# Designing a minibinder for a Nocardioidaceae protein

The starting design was a 64-residue helical minibinder set against putative basic salivary proline-rich protein 4 from Nocardioidaceae, possibly a single domain of it.

Target sequence: MQKRALLSAHRAAARQSGHRDNSWESLQEAVRMEVDYVEFDVHRTRDGEFVLHHDGHIRDRIGRKVRIADRTYAALSRLAPFRLVRYREALELLATHGKHAHIDLKFASPANHLGLPHEVDAAEIALEVMRESFIVTTMVDESVRVLRDWADLRAPETLVGLSLGGVDFRHHPLKLVRLKLSEFFPEGRIRRCRSNLVVVEHRLADVWLLRWAHRRNIKVLVWTVDNPGRLRRFVYDKRVWMVTSNHPARALLPA

Starting binder: PRDFTERQVEFFLDFFKDAIQRSIDLGAFSREELRDPRFREQMRREFKDFFSDEFLDRLFAYFD

Predicted starting complex, target first:
């Protein structure tokens, strides 16, 4: 019997529960939801702590931007008007409740970094806490390649997905078109970074990538689908392995 | 050769129209710069192996 695709709770489904994106409260609600994965966004502090946040900055109590990478965790915790959740805490919560982690990396190792890549540090923590109950996604080709190299030696079954469809619009049109074309026709990027999961924005998935990936027996993750009709369509599409939503409960609604 | 279905062509037109408009709204580029014939020729040259002149004419028309 063909079953429903897996569900991933985008930013711990904060929009469904009415909490802040990537918050402790949203995570606590997400582990009670009928979802298979809980997705969250990860940044790295100056002193190497991994934290849950989508943007590369927080705003302090008077509204000033503070870059996460430029401060220690302790300093960020004092500046932030909210709890800045640590990555390990989130993983431990998910492990305790039998949920899988969908880890979206919003950082990459600097090009001149000496030593083990920061992406590998994050993956080793996930392996320790979650065993095989996690996936890693990122928009950065080099991060995917680094993690796939790591996985080949440490955890061969780990899914590491190049995330497609998220290119920022703050570019001159020539560059914007070039970057977007690389997302629409990503076979070379996927091959070079050895992504073993196709992670694709739902409009792009509709065009041709579902068929392309299906023919190659590559798992497909579609994001971020909130419209109930589109959510149900993707969730019952046999070519789709998982769907990420801000409102995963909508996948369970009657027709 | 690039043979896109009409559905794929419509998707690309809609998507790139919206993407360029958003770039203008964010201040990264202006509508006047997009109307510049020299810029339009540069886009034709840059993407000639991917987009037909007809496709680009349709795209540019949204910003005339």
């Amino acid at each position: 019997m063909q079953k429903r695709a897996l569900l991933s709770a985008h930013r711990a489904a904060a929009r469904q529960s009415g909490h802040r994106d990537n918050s402790w409260e949203s995570l606590q609600e997400a582990v009670r939801m009928e979802v298979d994965y809980v997705e969250f966004d990860v940044h790295r502090t100056r002193d190497g702590e991994f934290v849950l946040h989508h943007d590369g900055h927080i705003r302090d109590r008077i509204g000033r931007k503070v870059r996460i990478a430029d401060r220690t965790y302790a300093a960020l915790s004092r500046l932030a008007p909210f709890r800045l959740v640590r990555y390990r805490e989130a993983l431990e919560l998910l492990a305790t409740h039998g949920k899988h982690a969908h880890i979206d990396l919003k950082f990459a190792s600097p090009a001149n970094h000496l030593g083990l890549p920061h992406e590998v540090d994050a993956a080793e923590i996930a392996l320790e806490v979650m065993r095989e109950s996690f996936i890693v996604t990122t928009m950065v080709d080099e991060s995917v390649r680094v993690l796939r190299d790591w996985a080949d030696l440490r955890a061969p079954e780990t899914l590491v997905g190049l995330s497609l469809g998220g290119v920022d619009f703050r570019h001159h049109p020539l560059k914007l078109v070039r970057l977007k074309l690389s997302e629409f026709f990503p076979e070379g990027r996927i091959r070079r970074c050895r992504s073993n999961l196709v992670v694709v924005e739902h409009r792009l998935a509709d065009v041709w990538l579902l068929r392309w990936a299906h023919r190659r027996n590559i798992k497909v993750l579609v994001w971020t689908v909130d419209n109930p009709g589109r959510l149900r369509r993707f969730v019952y599409d046999k070519r789709v392995w998982m769907v990420t939503s801000n409102h995963p409960a909508r996948a369970l609604l009657p027709a | 050769p690039r043979d896109f279905t009409e559905r794929q062509v419509e998707f690309f037109l809609d998507f790139f129209k919206d993407a360029i408009q958003r770039s203008i709204d964010l201040g990264a580029f202006s509508r006047e710069e997009l109307r510049d014939p020299r810029f339009r020729e540069q886009m034709r040259r840059e993407f000639k192996d991917f987009f037909s002149d007809e496709f680009l004419d349709r795209l540019f028309a949204y910003f005339d």

All structures and outcomes here are computed predictions, unverified by measurement.

Binder helix 1 ran from target V207, past F184 and K180, to the loop around F169. Helix 3 covered target L174, V177 and L181, while binder F4 and F50 touched target F185. Salt bridges joined binder D14 to target R203 and binder E46 to target R178. Throughout, positions up to 64 are the binder's, and higher numbers are the target's.

## Trial 1: R to E at position 22, F to D at position 50

If tested, E22 with D50 should come out behind the starting design. R22 had rested on target F169, and F50 on L181 and F185. The variant had no reliable pose. A carboxylate probably suited that nonpolar patch poorly, though either mutation could have been responsible.

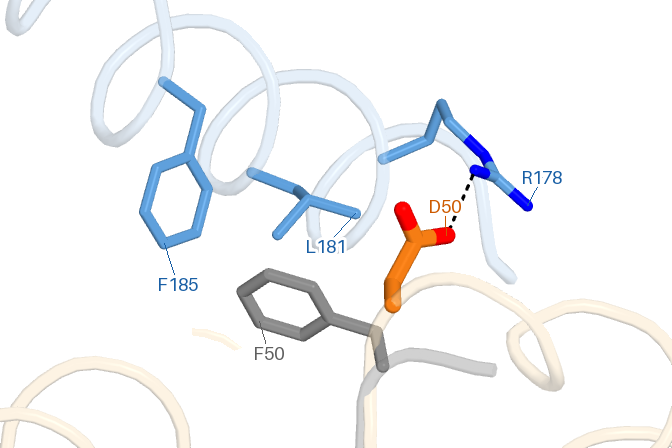
F to D at position 50 near target R178, L181 and F185, with the old side chain gray, the new orange and the target blue. Each close-up shows one of several predicted models, with close polar atoms joined by dashes; the discussion ignores those that don't recur across predictions.

## Trial 2: A to I at position 19

Introducing I19 was predicted to lower binding. A19 had sat in helix 1 against target F169, and the variant could not be placed with confidence. Isoleucine branches close to the backbone and may have fitted awkwardly there.

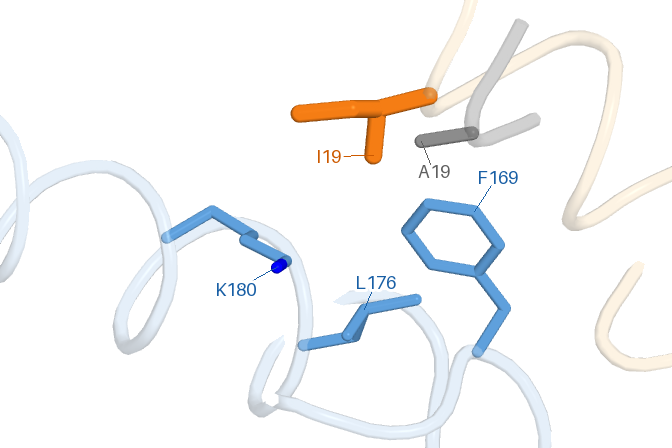
A to I at position 19, with target F169, L176 and K180.

## Trial 3: F to L at position 16

With L16, the binder was predicted to bind more readily, and the mutation was carried forward. In helix 1, F16 had touched target V177, K180, L181 and F184, whereas leucine kept only K180. F12 gained K180 and L181, and F4 gained F184, while F15 lost F184, and A19 and R22 lost F169. The smaller side chain may have let the helix settle differently.

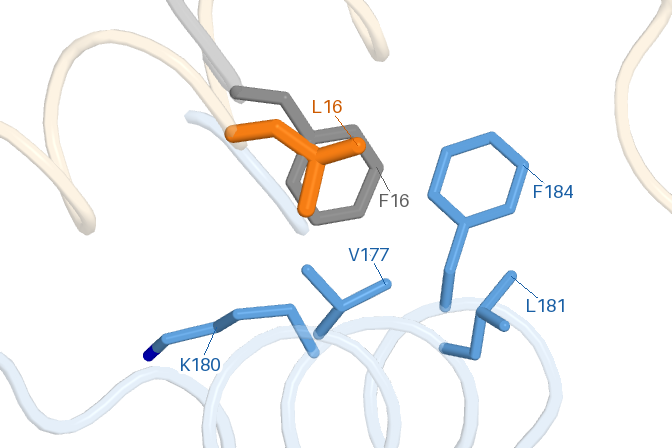
F to L at position 16, with target V177, K180, L181 and F184.

## Trial 4: A to Y at position 28, E to S at position 46

Against the best design so far, the Y28 and S46 variant was expected to bind far more weakly. No dependable pose emerged. Tyrosine may have crowded the loop where A28 met target R170, and serine could not replace the salt bridge from E46 to R178.

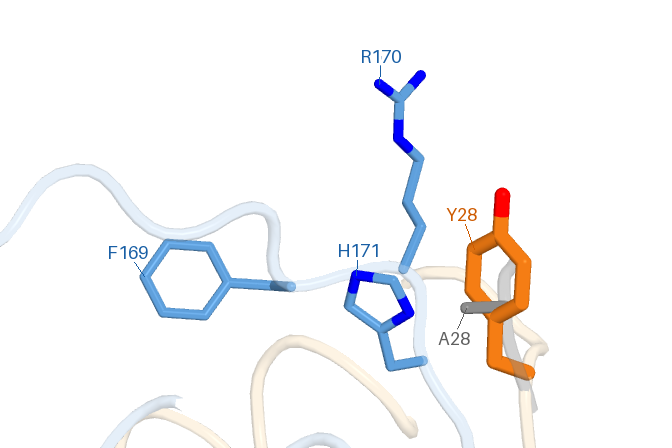
A to Y at position 28, with target F169, R170 and H171.

## Trial 5: L to D at position 26, E to Y at position 46

In a test, D26 with Y46 should fall far behind the best design so far. L26 had lain against target R170 and hydrogen-bonded to it through its own backbone. The variant's placement was uncertain, perhaps because it gave up both that nonpolar side chain and the charge facing R178.

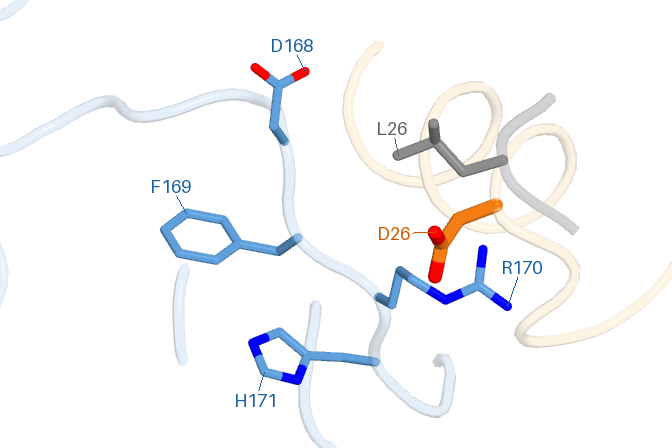
L to D at position 26, laid onto the earlier pose, with target D168, F169 and R170.

## Trial 6: R to P at position 2

Introducing P2 was predicted to leave binding intact. In the opening loop, R2 had made no consistent target contact. Proline reached F185, apparently to little effect, and was not kept.

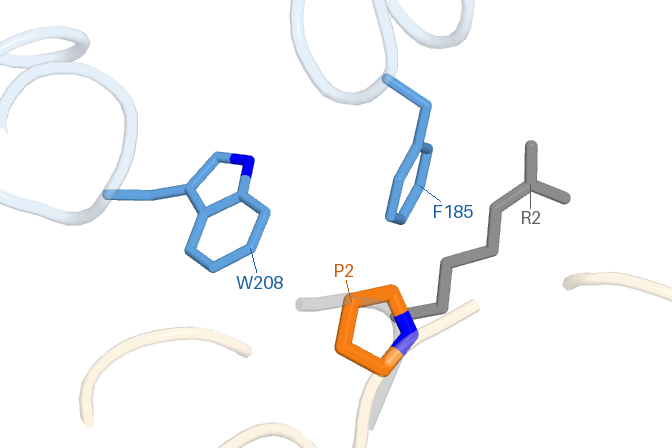
R to P at position 2, with target F185 and W208.

## Trial 7: Q to F at position 8, L to F at position 16

Carrying F8 and F16, the binder was modelled as binding far less readily. Q8 had touched target V207, and L16 had touched K180, but the variant found no convincing pose. Since the starting design had accommodated F16, suspicion fell on the ring at position 8, which was not tried alone.

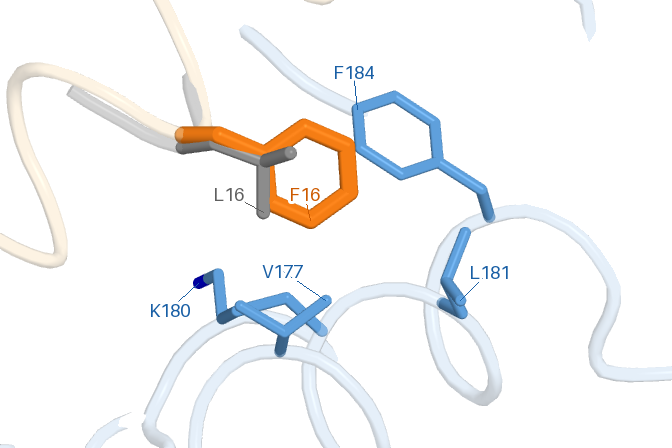
L to F at position 16, with target V177, K180, L181 and F184.

## Trial 8: A to R at position 19, F to L at position 51

The R19 and L51 variant was predicted to bind about as well as the best design so far, and was not kept. A19 had touched target L176 and K180. Arginine hydrogen-bonded to the G165 backbone but brought positive charge near K180 and R203. L51 retained L181 and lost V177. Elsewhere, E46 and F47 gained L174, while R22 lost its salt bridge to D168. Gains and losses may have cancelled.

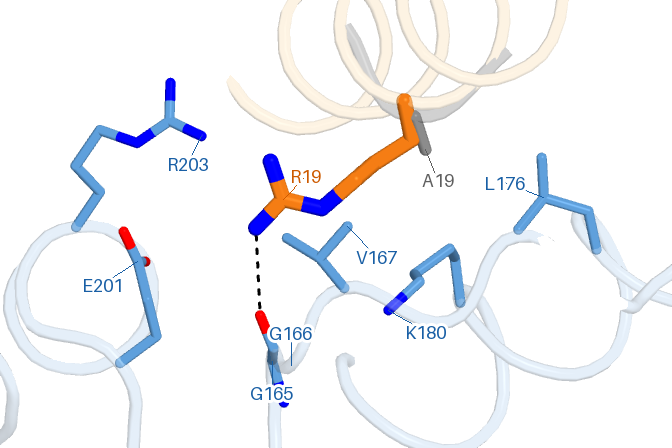
A to R at position 19, with target G165, L176, K180 and R203.

## Trial 9: M to I at position 43

If tested, I43 should trail the best design so far by a wide margin. M43 had leaned on target L174, and the variant lacked a trustworthy pose. A flexible, unbranched chain probably fitted this part of helix 3 better.

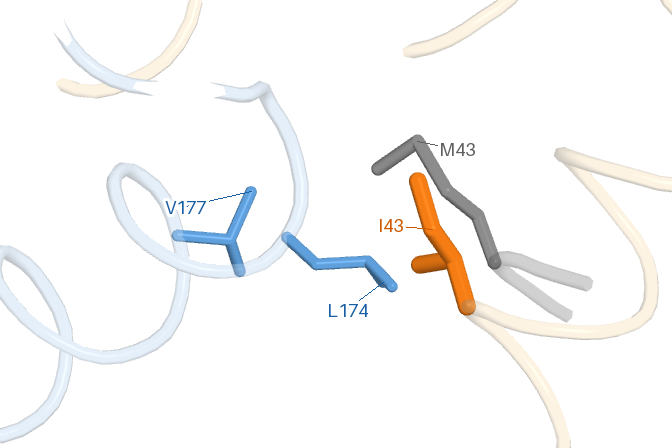
M to I at position 43, with target L174 and V177.

## Trial 10: F to E at position 47

Introducing E47 was predicted to lower binding sharply. F47 had covered target V177, R178 and L181, and no clear pose survived its replacement. Burying a charge against valine and leucine likely cost more than any attraction to R178 could repay.

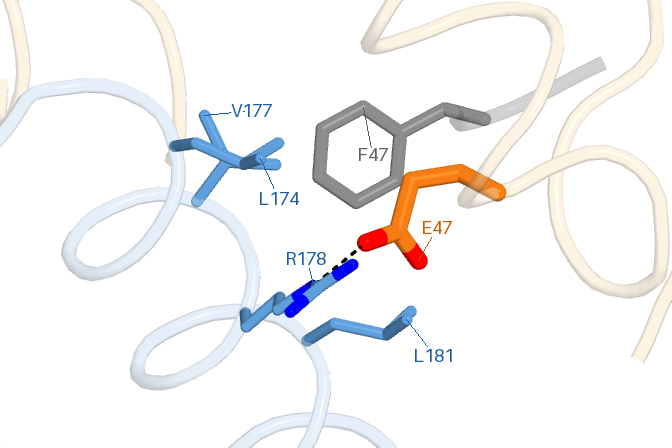
F to E at position 47, with target V177, R178 and L181.

## Trial 11: F to E at position 15, F to L at position 39

With E15 and L39, the binder was computed to bind far more readily, and both joined L16 in the best design so far. F15 had touched target K180 and L204. Glutamate instead formed salt bridges with K180 and R203 and lay against F184. L39 preserved the contacts with P173 and L174. F12 shifted from K180 and L181 to F185 and V207, and L16 gained F184 as F4 lost it. Charge pairing was the likeliest explanation, although neither mutation was isolated.

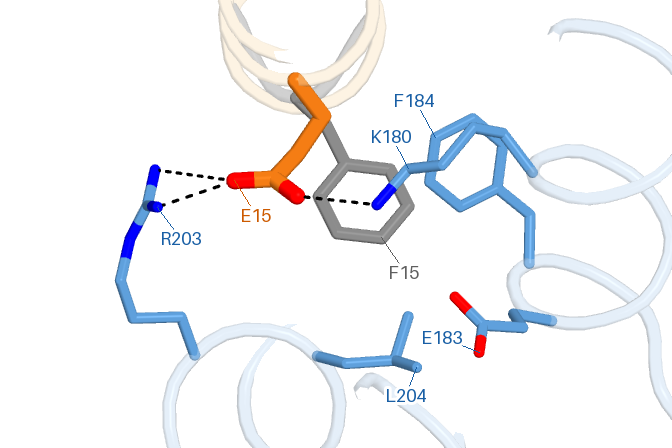
F to E at position 15, with target K180, F184, R203 and L204.

## Trial 12: R to M at position 2, L to F at position 16

Against the best design so far, the M2 and F16 variant was predicted to bind more tightly, and both mutations were kept. M2 added target W208 to the existing F185 contact, and F16 added L181 to V177, K180 and F184. F4 and F12 also reached W208, and R7 formed a salt bridge with D206, while F11 lost F184, F12 lost V207 and F29 lost H172. Leucine had been favored at 16 earlier, so either the surroundings had changed that preference or M2 supplied the gain.

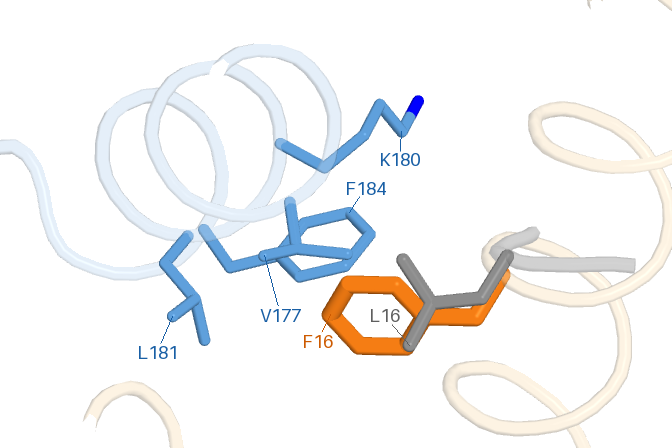
L to F at position 16, with target V177, K180, L181 and F184.

## Trial 13: F to V at position 4, Q to L at position 8

If tested, V4 with L8 should finish far behind the best design so far. F4 had met target F185 and W208, and Q8 had hydrogen-bonded to the V207 backbone. Valine's short reach and leucine's lack of a polar group could each explain why the pose became doubtful.

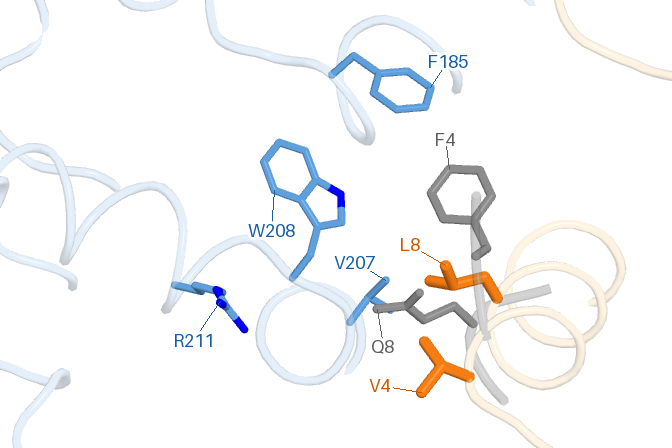
F to V at position 4 and Q to L at position 8, with target F185, V207 and W208.

## Trial 14: I to L at position 20

Introducing L20 was expected to leave binding much as it was. I20 had only grazed target L176. Leucine brushed V177 too, and binder L34 reached P173, but these contacts seemed too marginal to matter. I20 stayed.

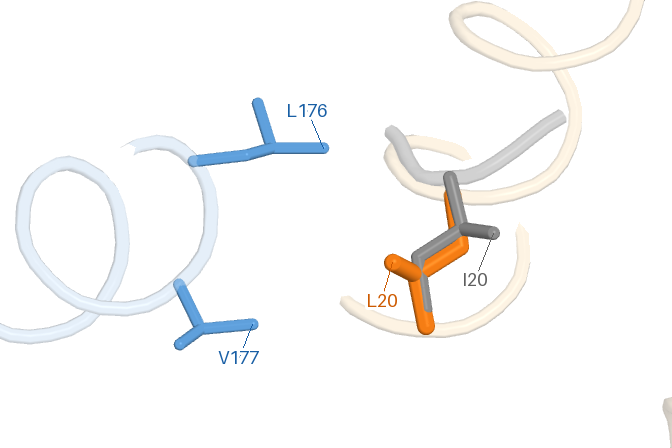
I to L at position 20, with target L176 and V177.

## Trial 15: E to W at position 46, F to S at position 51

Given W46 and S51, the binder was predicted to bind far less readily, and in a different pose. E46 had touched target V177 and paired with R178. Tryptophan lay instead among G165, K180, E183, F184 and L204, hydrogen-bonding with K180. Serine lost the hold of F51 on L181 and F185. The new contacts apparently could not replace the old anchors.

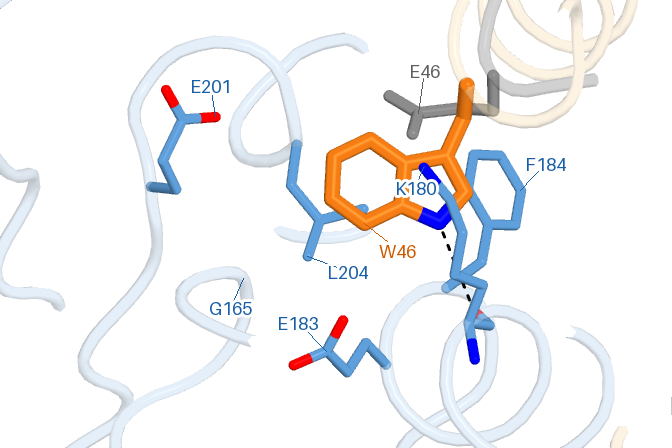
E to W at position 46, with the old binder laid onto the new pose near target K180, E183, F184 and L204.

## Trial 16: E to W at position 46, F to M at position 47

Compared with the best design so far, the W46 and M47 variant was modelled as binding far more weakly. W46 touched target L174 and R178 but could form no salt bridge, while M47 met V177 as F47 had. The missing charge was a plausible cause, though losing the ring may also have mattered.

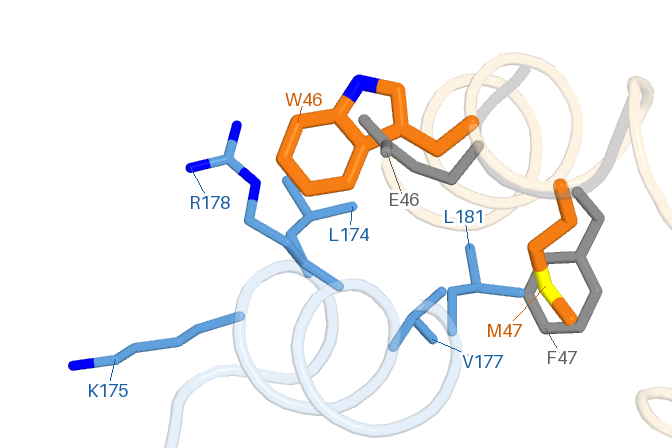
E to W at position 46 and F to M at position 47, with target L174, V177 and R178.

## Trial 17: F to A at position 11

In a test, A11 should come out behind the best design so far. F11 had spanned target R203, L204 and V207. Alanine made no lasting contact and the pose changed, suggesting that the ring helped position helix 1.

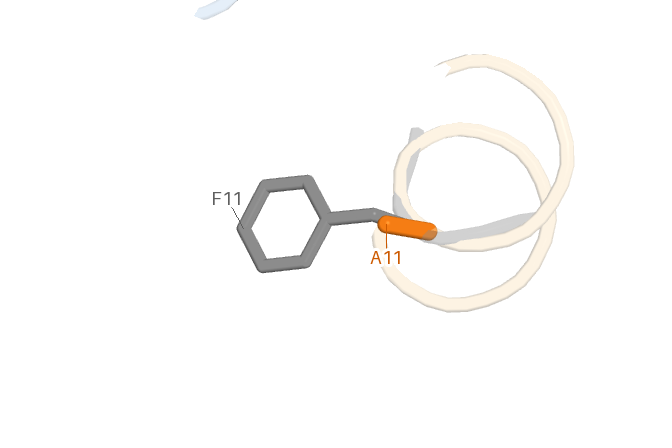
F to A at position 11, with the old binder laid onto the new pose.

## Trial 18: Q to N at position 8

Introducing N8 was predicted to lower binding greatly. Q8 had rested on target V207 and hydrogen-bonded to its backbone, whereas the variant had no reliable placement. Asparagine offers the same amide on a chain one carbon shorter, so reach probably mattered.

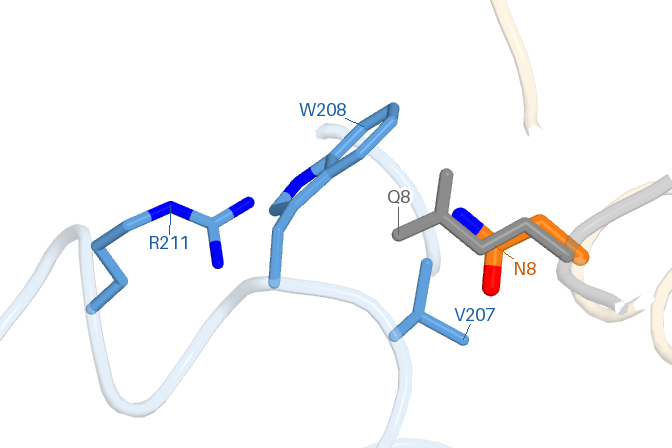
Q to N at position 8, with target V207, W208 and R211.

## The final design and what the target wants

The best design overall came from trial 12 and was predicted to bind far better than the start. It carried M2, E15 and L39, with position 16 back at phenylalanine, and its interface was modelled with confidence.

Final binder: PMDFTERQVEFFLDEFKDAIQRSIDLGAFSREELRDPRLREQMRREFKDFFSDEFLDRLFAYFD

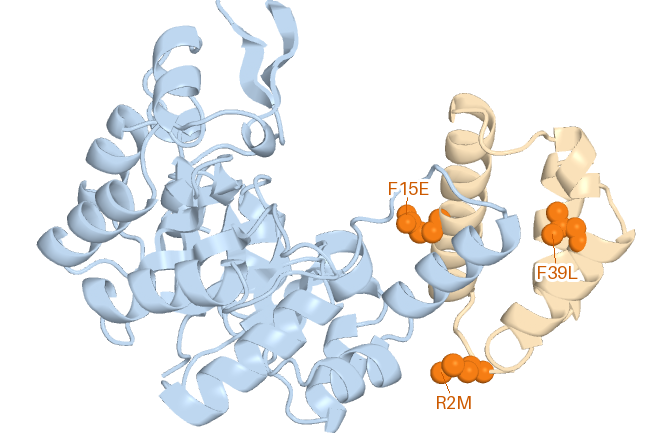
The final complex, with the target pale blue, the binder pale orange and side chains that differ from the start as orange spheres.

The predictions favor a broad nonpolar face: M2, F4 and F12 around target F185 and W208, F11 on L204 and V207, M43 on L174, F47 on V177, and F50 and F51 on L181 and F185. Position 16 took leucine or phenylalanine, depending on the accompanying residues. They also favor well-placed polar groups: E15 between target K180 and R203, E46 beside R178, and Q8 reaching the V207 backbone.

They disfavor isoleucine at 19 or 43, alanine at 11, glutamate at 47 and a shorter amide at 8. Every replacement of E46 also fared far worse, though always alongside another mutation. Overall, the predictions favor acids where they can pair with the target's basic side chains, and nonpolar groups over its hydrophobic patches.